Target, a bacterial plasmid stabilization protein: MVRLSRRAEKALLVLDARLQERVKEAIRELAGSPLSGKKLKGQFEGLRSYRLGPLRIVYRFTKDWLEVAFVDYRKDVYR

Starting binder, a nanobody (VHH): QVQLQESGGGLVQPGGSLTLSCAASGYGASKLTGGWFRQAPGKENEGVAAISSSGSRTTYADSVKGRFTISRDNAKDTVYLRMNSLKPEDTAIYYCASSSDGILSRLFFDYWGQGTQVTVSS

In silico complex, binder last:
Amino acid sequence: MVRLSRRAEKALLVLDARLQERVKEAIRELAGSPLSGKKLKGQFEGLRSYRLGPLRIVYRFTKDWLEVAFVDYRKDVYR
Amino acid sequence: QVQLQESGGGLVQPGGSLTLSCAASGYGASKLTGGWFRQAPGKENEGVAAISSSGSRTTYADSVKGRFTISRDNAKDTVYLRMNSLKPEDTAIYYCASSSDGILSRLFFDYWGQGTQVTVSS
């Protein structure tokens, strides 16, 4: 089973419809391939990041479920 | 097309219990993920619980874990939400919903019931 944090759901709600649909599809793909994202370190230890254009999807998973912790813009996109 | 109808809402005292039912009709209803959502006045619609089409996998919002139980009877095309130890903050309109995927978020659910009111009176 997959769930979104309240933070992640709010982030999706403010995206334009095209970008929102891209993110939703990426989440479906992560549900089937949870190792696709890059392991994070430091304060985000235990989480993974999946790149989607200017966005990243930050998530964690166990054998039984996956949680999307947040979705935001990658810092290097703003340079 | 799948159609959903909730029942079992009502007024209950704090600490009480209710069981909500969601009867589904239409082709393929038993192959869909079932979900319960709720919306309290002034708050956003939030996911409460979800159950896989087989009934083998469930997930819950943290606020209801240990108190609420989602289940299903595919012979009757019905999904249930048993709510125990009810609190005033559980007061909301409860919606059942169905989805072809297993993602507990309103953004991923395609079919919705009309809602049933649950009021936990202080």
């Amino acid at each position: 089973m997959v769930r979104l944090s309240r933070r992640a759901e709010k982030a999706l709600l403010v995206l334009d419809a095209r970008l929102q649909e891209r993110v939703k599809e990426a989440i479906r793909e992560l549900a089937g391939s949870p190792l696709s994202g890059k392991k994070l370190k430091g304060q985000f230890e235990g989480l993974r990041s999946y790149r989607l254009g200017p966005l990243r999807i930050v998530y964690r998973f166990t054998k039984d479920w996956l949680e999307v912790a947040f979705v935001d813009y990658r810092k290097d996109v703003y340079r | 097309q799948v159609q959903l109808q909730e029942s079992g809402g009502g007024l209950v005292q704090p600490g009480g219990s209710l069981t909500l039912s969601c009867a589904a009709s239409g082709y393929g209803a038993s192959k869909l993920t079932g979900g319960w959502f709720r919306q309290a006045p002034g708050k956003e619609n939030e996911g409460v619980a979800a159950i896989s089409s087989s009934g083998s996998r469930t997930t819950y919002a943290d606020s209801v874990k240990g108190r609420f139980t989602i289940s299903r009877d595919n012979a009757k095309d019905t999904v249930y939400l048993r709510m125990n130890s009810l609190k005033p903050e559980d007061t909301a309109i409860y919606y059942c919903a169905s989805s072809s995927d297993g993602i507990l978020s309103r953004l991923f659910f395609d079919y919705w019931g009309q809602g049933t009111q649950v009021t936990v009176s202080s």

Residues are numbered sequentially along each chain, not by an antibody scheme. The site on the target combines an N-terminal strand (M1, V2, R3, L4), a helical surface (E9, K10, L12, L13, Q20, K24, I27, R28) and the loop residue D64.

The binder meets it mostly through CDR3. Binder G102 and L104 form backbone hydrogen bonds with target V2, while I103, S105, L107 and F108 rest against the strand and helices, and D101 forms a salt bridge with target R28. Binder R57 and T59 in CDR2 touch target M1, and framework residues Y60 and D62 reach target R3.

All structures here are computed, as is every judgment of whether a mutation strengthens, weakens or preserves binding. Each variant is built on the parent, the best design so far, and compared with it.

## Variant 1: L107V

With L107V in CDR3, predicted binding is essentially unchanged. Like leucine, valine touches target L12 and L13 and makes a backbone hydrogen bond to target K24, and it adds packing against Q20 and K24. The backbone of binder R106 gains a hydrogen bond to target E9, but binder G102 and L104 lose theirs to target V2. Gains and losses may cancel, and the parent stays.

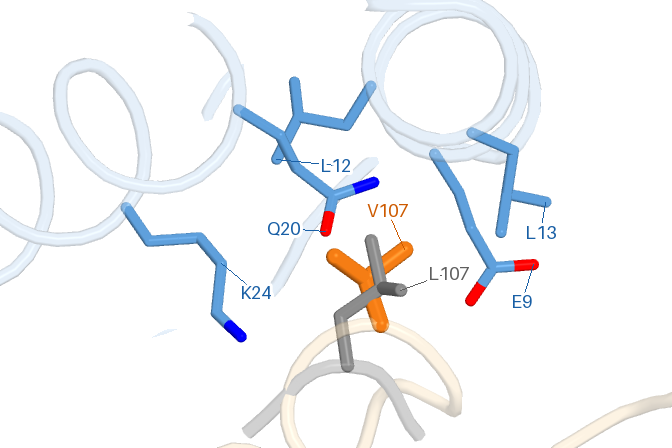
L107V, with the old side chain in gray, the new one in orange, and target E9, L12, L13, Q20 and K24 in blue. Dashes in these pictures mark polar contacts in a single prediction; the discussion ignores those that don't recur across predictions.

## Variant 2: F108H

The F108H variant is far less likely to bind, by the model. In the parent, this CDR3 phenylalanine lies among target L4, K24, I27 and R28, where aliphatic residues and the hydrocarbon stems of basic ones offer a nonpolar surface. Histidine is smaller and more polar, probably a poor match for that surface, and the variant has no reliably modelled pose. F108 is retained.

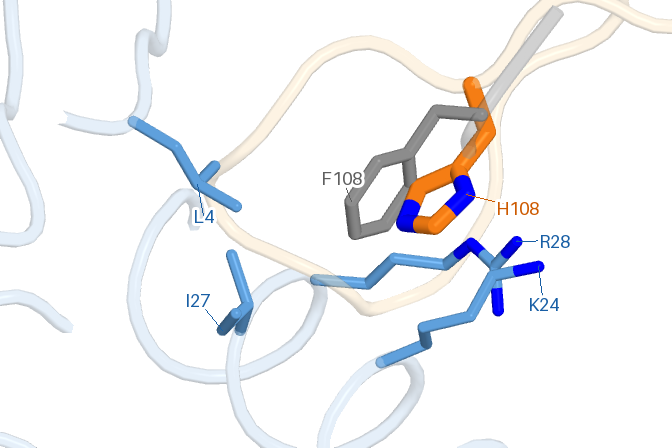
F108H laid onto the parent's pose, with target L4, K24, I27 and R28.

## Variant 3: I103V

I103V shortens a CDR3 side chain by one carbon, and the variant is predicted to bind more tightly. Isoleucine touches target V2 and R28, whereas valine touches only V2. A lost contact does not itself explain a gain, but the smaller branched side chain may sit more comfortably between strand and helix. This variant becomes the parent.

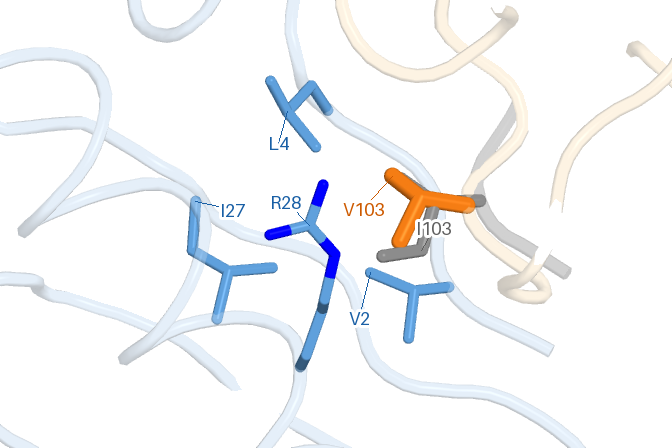
I103V beside target V2, L4, I27 and R28.

## Variant 4: T58L

T58L, in CDR2, makes no appreciable difference to predicted binding. Threonine only grazes target M1, and so does leucine. The extra hydrophobic bulk apparently finds little to cover, and the mutation is not kept.

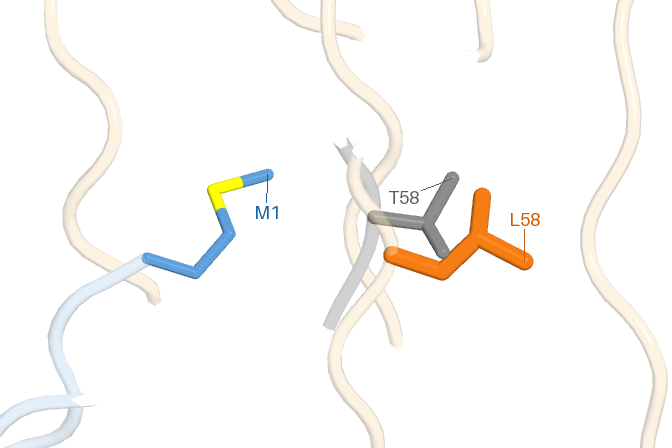
T58L near target M1.

## Variant 5: L107V

L107V, now on the parent carrying V103, is predicted to bind more weakly. Here leucine reaches target E9, L12 and L13, while valine packs against only L13 and K24. The backbone hydrogen bond to K24 survives, and binder R106 gains packing and a backbone hydrogen bond with target E9.

Unlike in variant 1, valine loses touch with L12, which may be why a mutation that was neutral there is costly here. L107 stays.

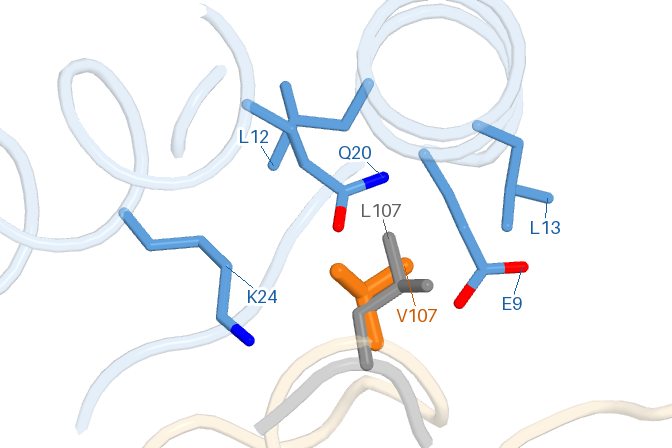
L107V among target E9, L12, L13, Q20 and K24.

## Variant 6: F108Q

F108Q leaves the design much less likely to bind, by the model. The ring that covers target L4, K24, I27 and R28 gives way to a flexible amide, and no trustworthy pose emerges. Together with histidine, this suggests that the patch needs a large nonpolar side chain. The parent is unchanged.

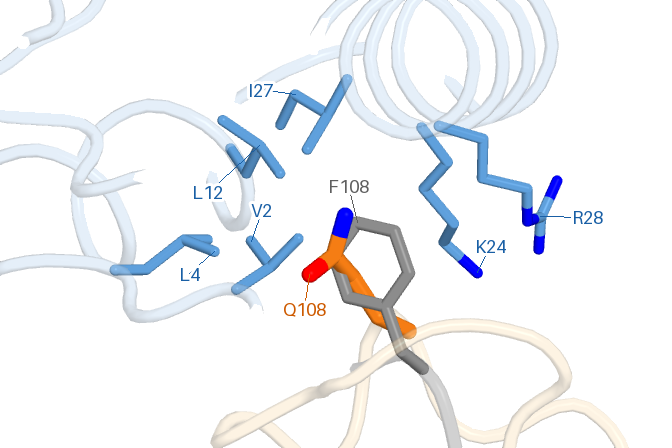
F108Q with target V2, L4, L12, K24, I27 and R28.

## Variant 7: R106S

The CDR3 mutation R106S gives a variant predicted to bind more weakly. Arginine forms a salt bridge with target E9, whereas serine, short and uncharged, hardly reaches it. Loss of the charge pair is the likely cause, and R106 is kept.

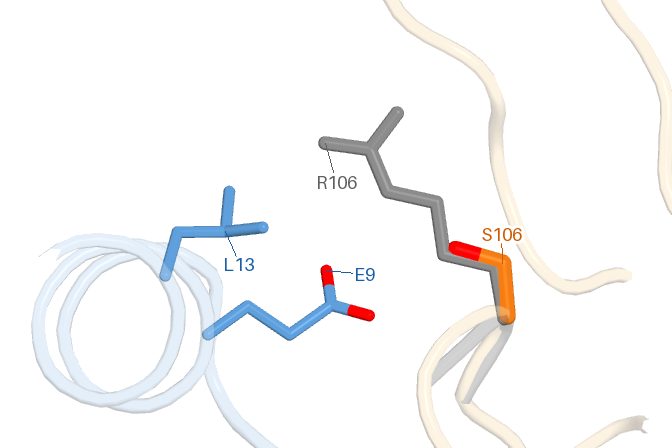
R106S near target E9 and L13.

## Variant 8: D101E

D101E lengthens an acidic CDR3 side chain, and predicted binding weakens. Both aspartate and glutamate lie against target R28 and form a salt bridge with it, so the contacts do not account for the difference. The longer, more flexible glutamate may be harder to hold in place. D101 remains.

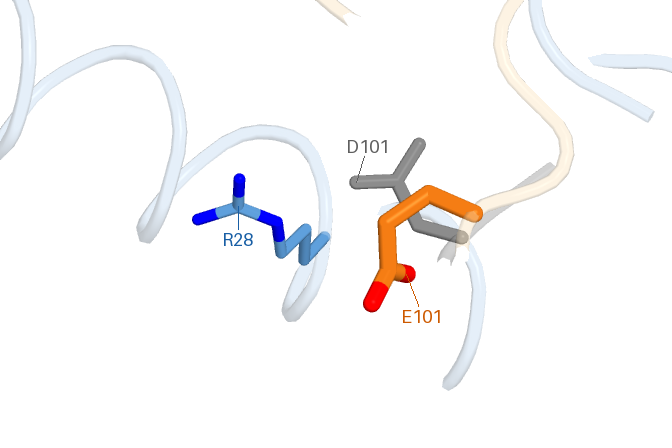
D101E next to target R28.

## Variant 9: L104P

With L104P in CDR3, the model finds binding far less likely. The parent's leucine is hydrogen-bonded to target V2, backbone to backbone. Proline has no amide hydrogen to donate and restricts the backbone's shape, either of which could disrupt this pairing. The variant cannot be placed on the target with confidence and is dropped.

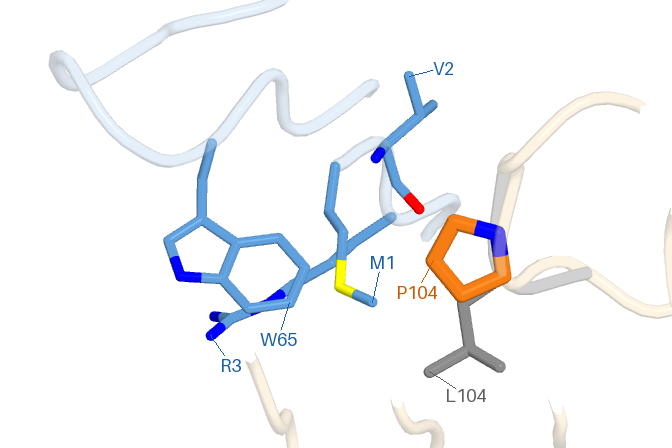
L104P with target M1, V2, R3 and W65.

## Variant 10: L104F

The L104F variant is predicted to bind more tightly. Phenylalanine keeps the backbone hydrogen bond to target V2 and adds packing against target R3, which leucine lacks in this parent. A flat ring suits an arginine side chain and may supply the gain, although other contacts shift too: binder R106 now packs against target E9, and binder D101 no longer packs against target R28. The new parent carries I103V and L104F.

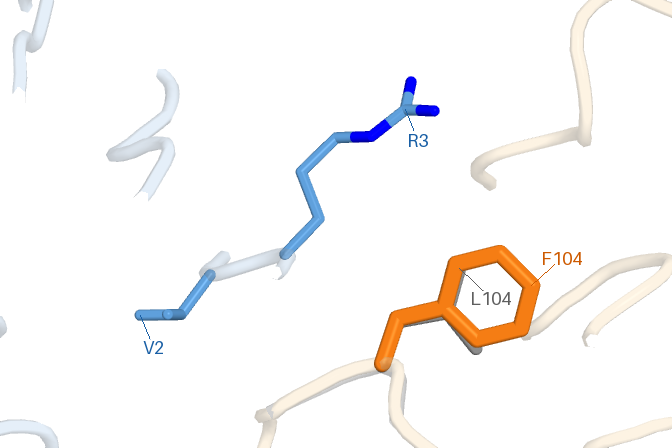
L104F beside target V2 and R3.

## Variant 11: T58L

On the parent carrying V103 and F104, T58L is predicted to bind about as well as before. Either side chain merely brushes target M1. Binder R106 loses its packing against target E9 at no evident cost, so that contact is probably minor. T58 stays.

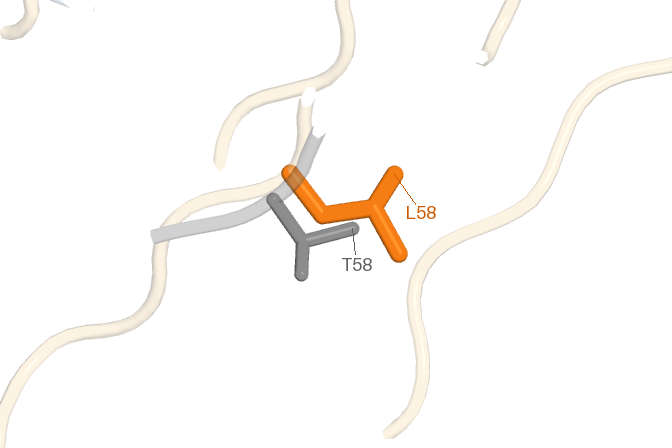
T58L, with no target residue close enough to be drawn.

## Variant 12: G102I

G102I gives a CDR3 glycine a side chain, and the variant is predicted to bind more weakly. Isoleucine preserves the backbone hydrogen bond to target V2 and also packs against that residue, while binder D101 regains packing on target R28. However, binder T59 loses target M1, and binder F104 loses target R3. A side chain that branches so near the backbone may nudge the loop out of its preferred fit. The mutation is set aside.

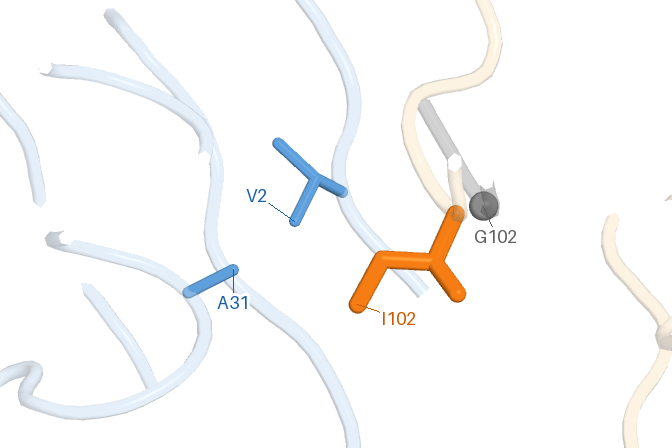
G102I near target V2 and A31.

## Variant 13: V103F

By the model, V103F makes the design much less likely to bind. Valine sits against target V2, while the phenylalanine variant yields no dependable pose. With valine also ahead of isoleucine, the simplest reading is that this space is tight and a ring overfills it. V103 is retained.

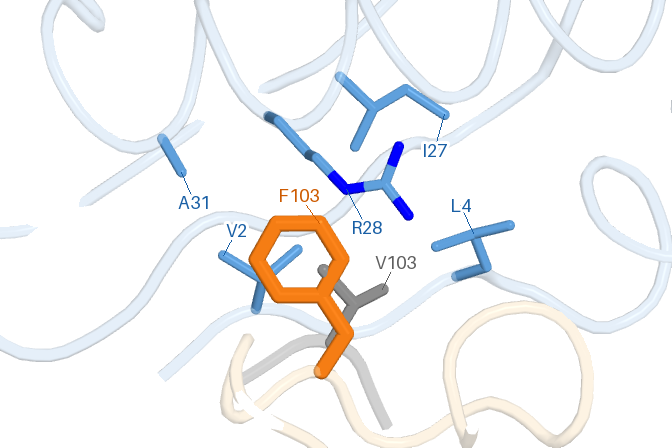
V103F among target V2, L4, I27, R28 and A31.

## Variant 14: G102L

G102L gives a variant predicted to bind more tightly. Leucine keeps glycine's backbone hydrogen bond to target V2 and adds nonpolar contact with target M1. It branches one carbon farther out than isoleucine, which may let it reach M1 without crowding the paired backbones.

Binder D101 regains packing on target R28, while binder F104 and R106 lose their packing on target R3 and E9. The F104 contact with R3 therefore seems dispensable. G102L joins I103V and L104F in the parent.

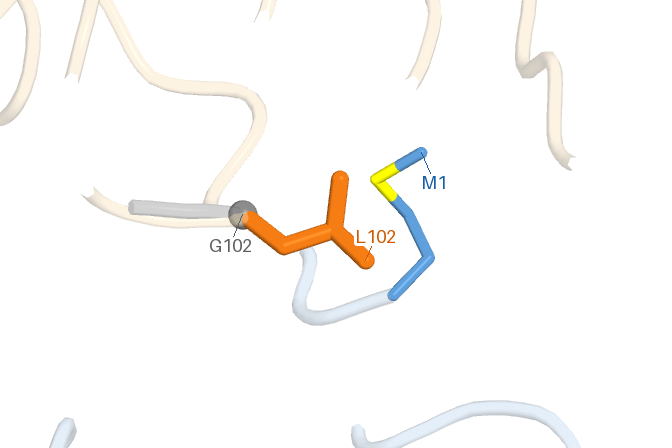
G102L next to target M1.

## Variant 15: L102Y

The L102Y variant is predicted to bind more weakly. Like leucine, tyrosine touches target M1 and keeps the backbone hydrogen bond to target V2, and a salt bridge appears between binder framework residue E44 and target R6. These contacts do not explain the decline, though the rigid, hydroxyl-bearing ring may fit M1 less well. L102 stays.

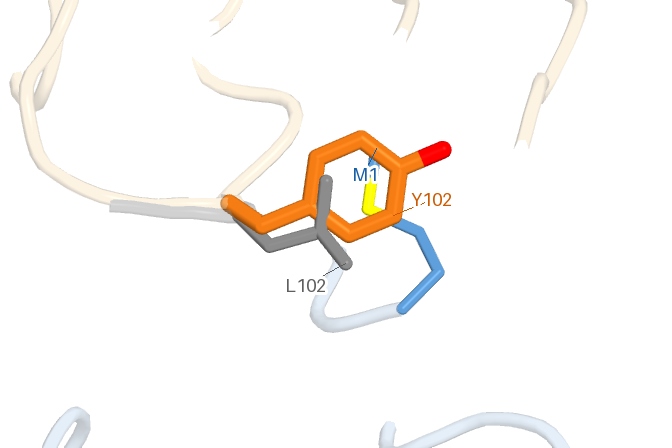
L102Y beside target M1.

## Variant 16: T58L

With L102 in the parent, T58L again leaves predicted binding about level. Threonine has no consistent target contact here, and leucine only skims target M1. Similar results on three parents suggest that this side chain lies outside the working interface. It is not carried forward.

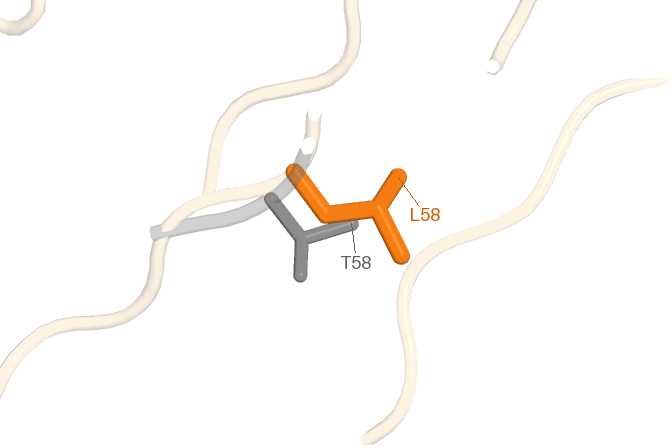
T58L, with no target residue near enough to appear.

## Variant 17: L102P

L102P is predicted to weaken binding. Proline retains the backbone hydrogen bond to target V2 but loses leucine's contact with target M1, and binder T59 loses M1 as well. Reduced coverage of the methionine is a plausible cause. The surviving bond suggests that this position accepts it through its carbonyl, which proline still has. The parent stands.

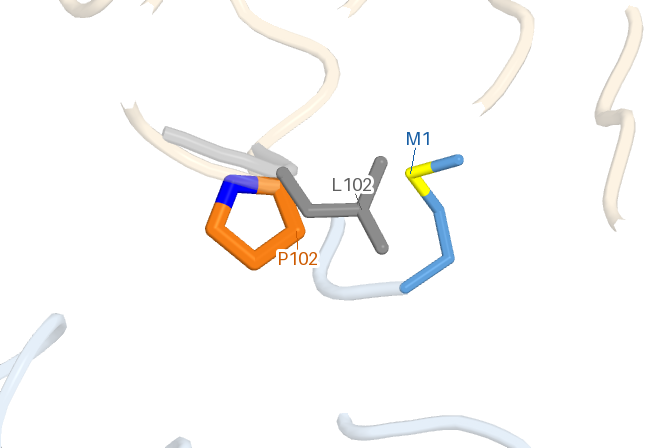
L102P near target M1.

## Variant 18: R57P

The CDR2 variant R57P is predicted to bind about as tightly as the parent. Arginine forms a salt bridge with target D64 and a hydrogen bond to its backbone. Proline gives these up and rests against target M1, while binder F104 and R106 regain packing on target R3 and E9. Either the D64 pairing is worth little or the new packing compensates. R57 is kept.

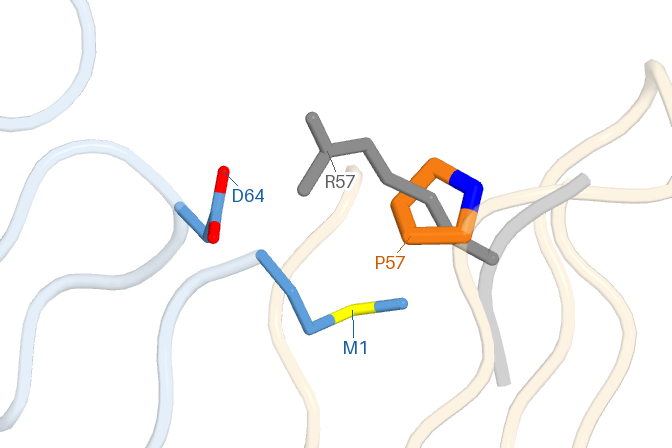
R57P with target M1 and D64.

## Variant 19: D101G

With D101G, the design is far less likely to bind, by the model. Aspartate packs against target R28 and pairs with its charge, whereas glycine makes no lasting target contact. New packing between binder V103 and target I27 does not make up for this. The lost salt bridge probably matters most, although glycine may also loosen the loop. D101 stays.

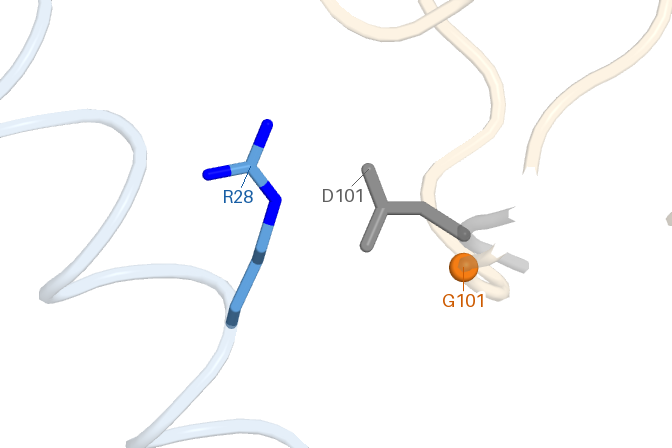
D101G beside target R28.

## The resulting design

The best design overall is variant 14, carrying G102L, I103V and L104F. It is predicted to bind much more tightly than the starting nanobody, and its interface is modelled with confidence. One possible liability remains, as binder framework residue K65 lies near the like charge of target R3.

Final sequence: QVQLQESGGGLVQPGGSLTLSCAASGYGASKLTGGWFRQAPGKENEGVAAISSSGSRTTYADSVKGRFTISRDNAKDTVYLRMNSLKPEDTAIYYCASSSDLVFSRLFFDYWGQGTQVTVSS

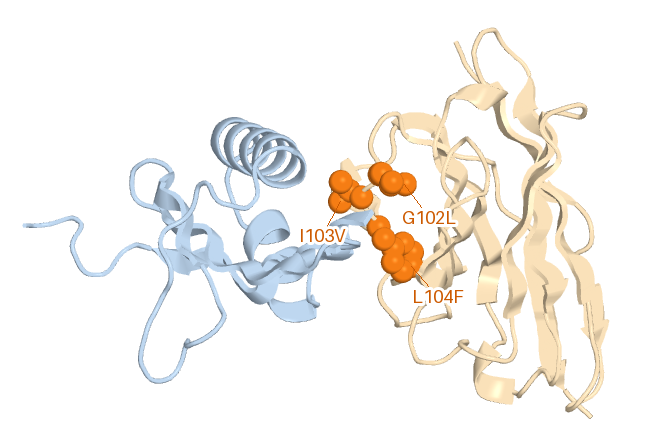
The whole final complex, with the target in pale blue, the binder in pale orange and the side chains that differ from the start as orange spheres.

## What this target wants

The predictions favor a CDR3 that pairs its backbone with target V2 at binder positions 102 and 104, with well-fitted nonpolar side chains along that stretch. Leucine does best at 102, where it covers target M1, ahead of glycine, isoleucine, tyrosine and proline. Position 103 prefers a small valine against target V2, and 104 prefers phenylalanine to leucine.

On the helices, the model favors F108 against target K24, I27 and R28, with L4 of the strand alongside. It also favors L107 over target L12 and L13, where valine is at best neutral. Charge pairs flank this core: binder D101 with target R28, where aspartate does better than glutamate, and binder R106 with target E9. Binder S105 also hydrogen-bonds to E9, but its contribution is untested.

The largest predicted losses come from polar residues at 108, a bulky ring at 103, proline at 104 and removal of the side chain at 101, so these are the changes to avoid. The mutations tried at CDR2 positions 57 and 58 make little predicted difference.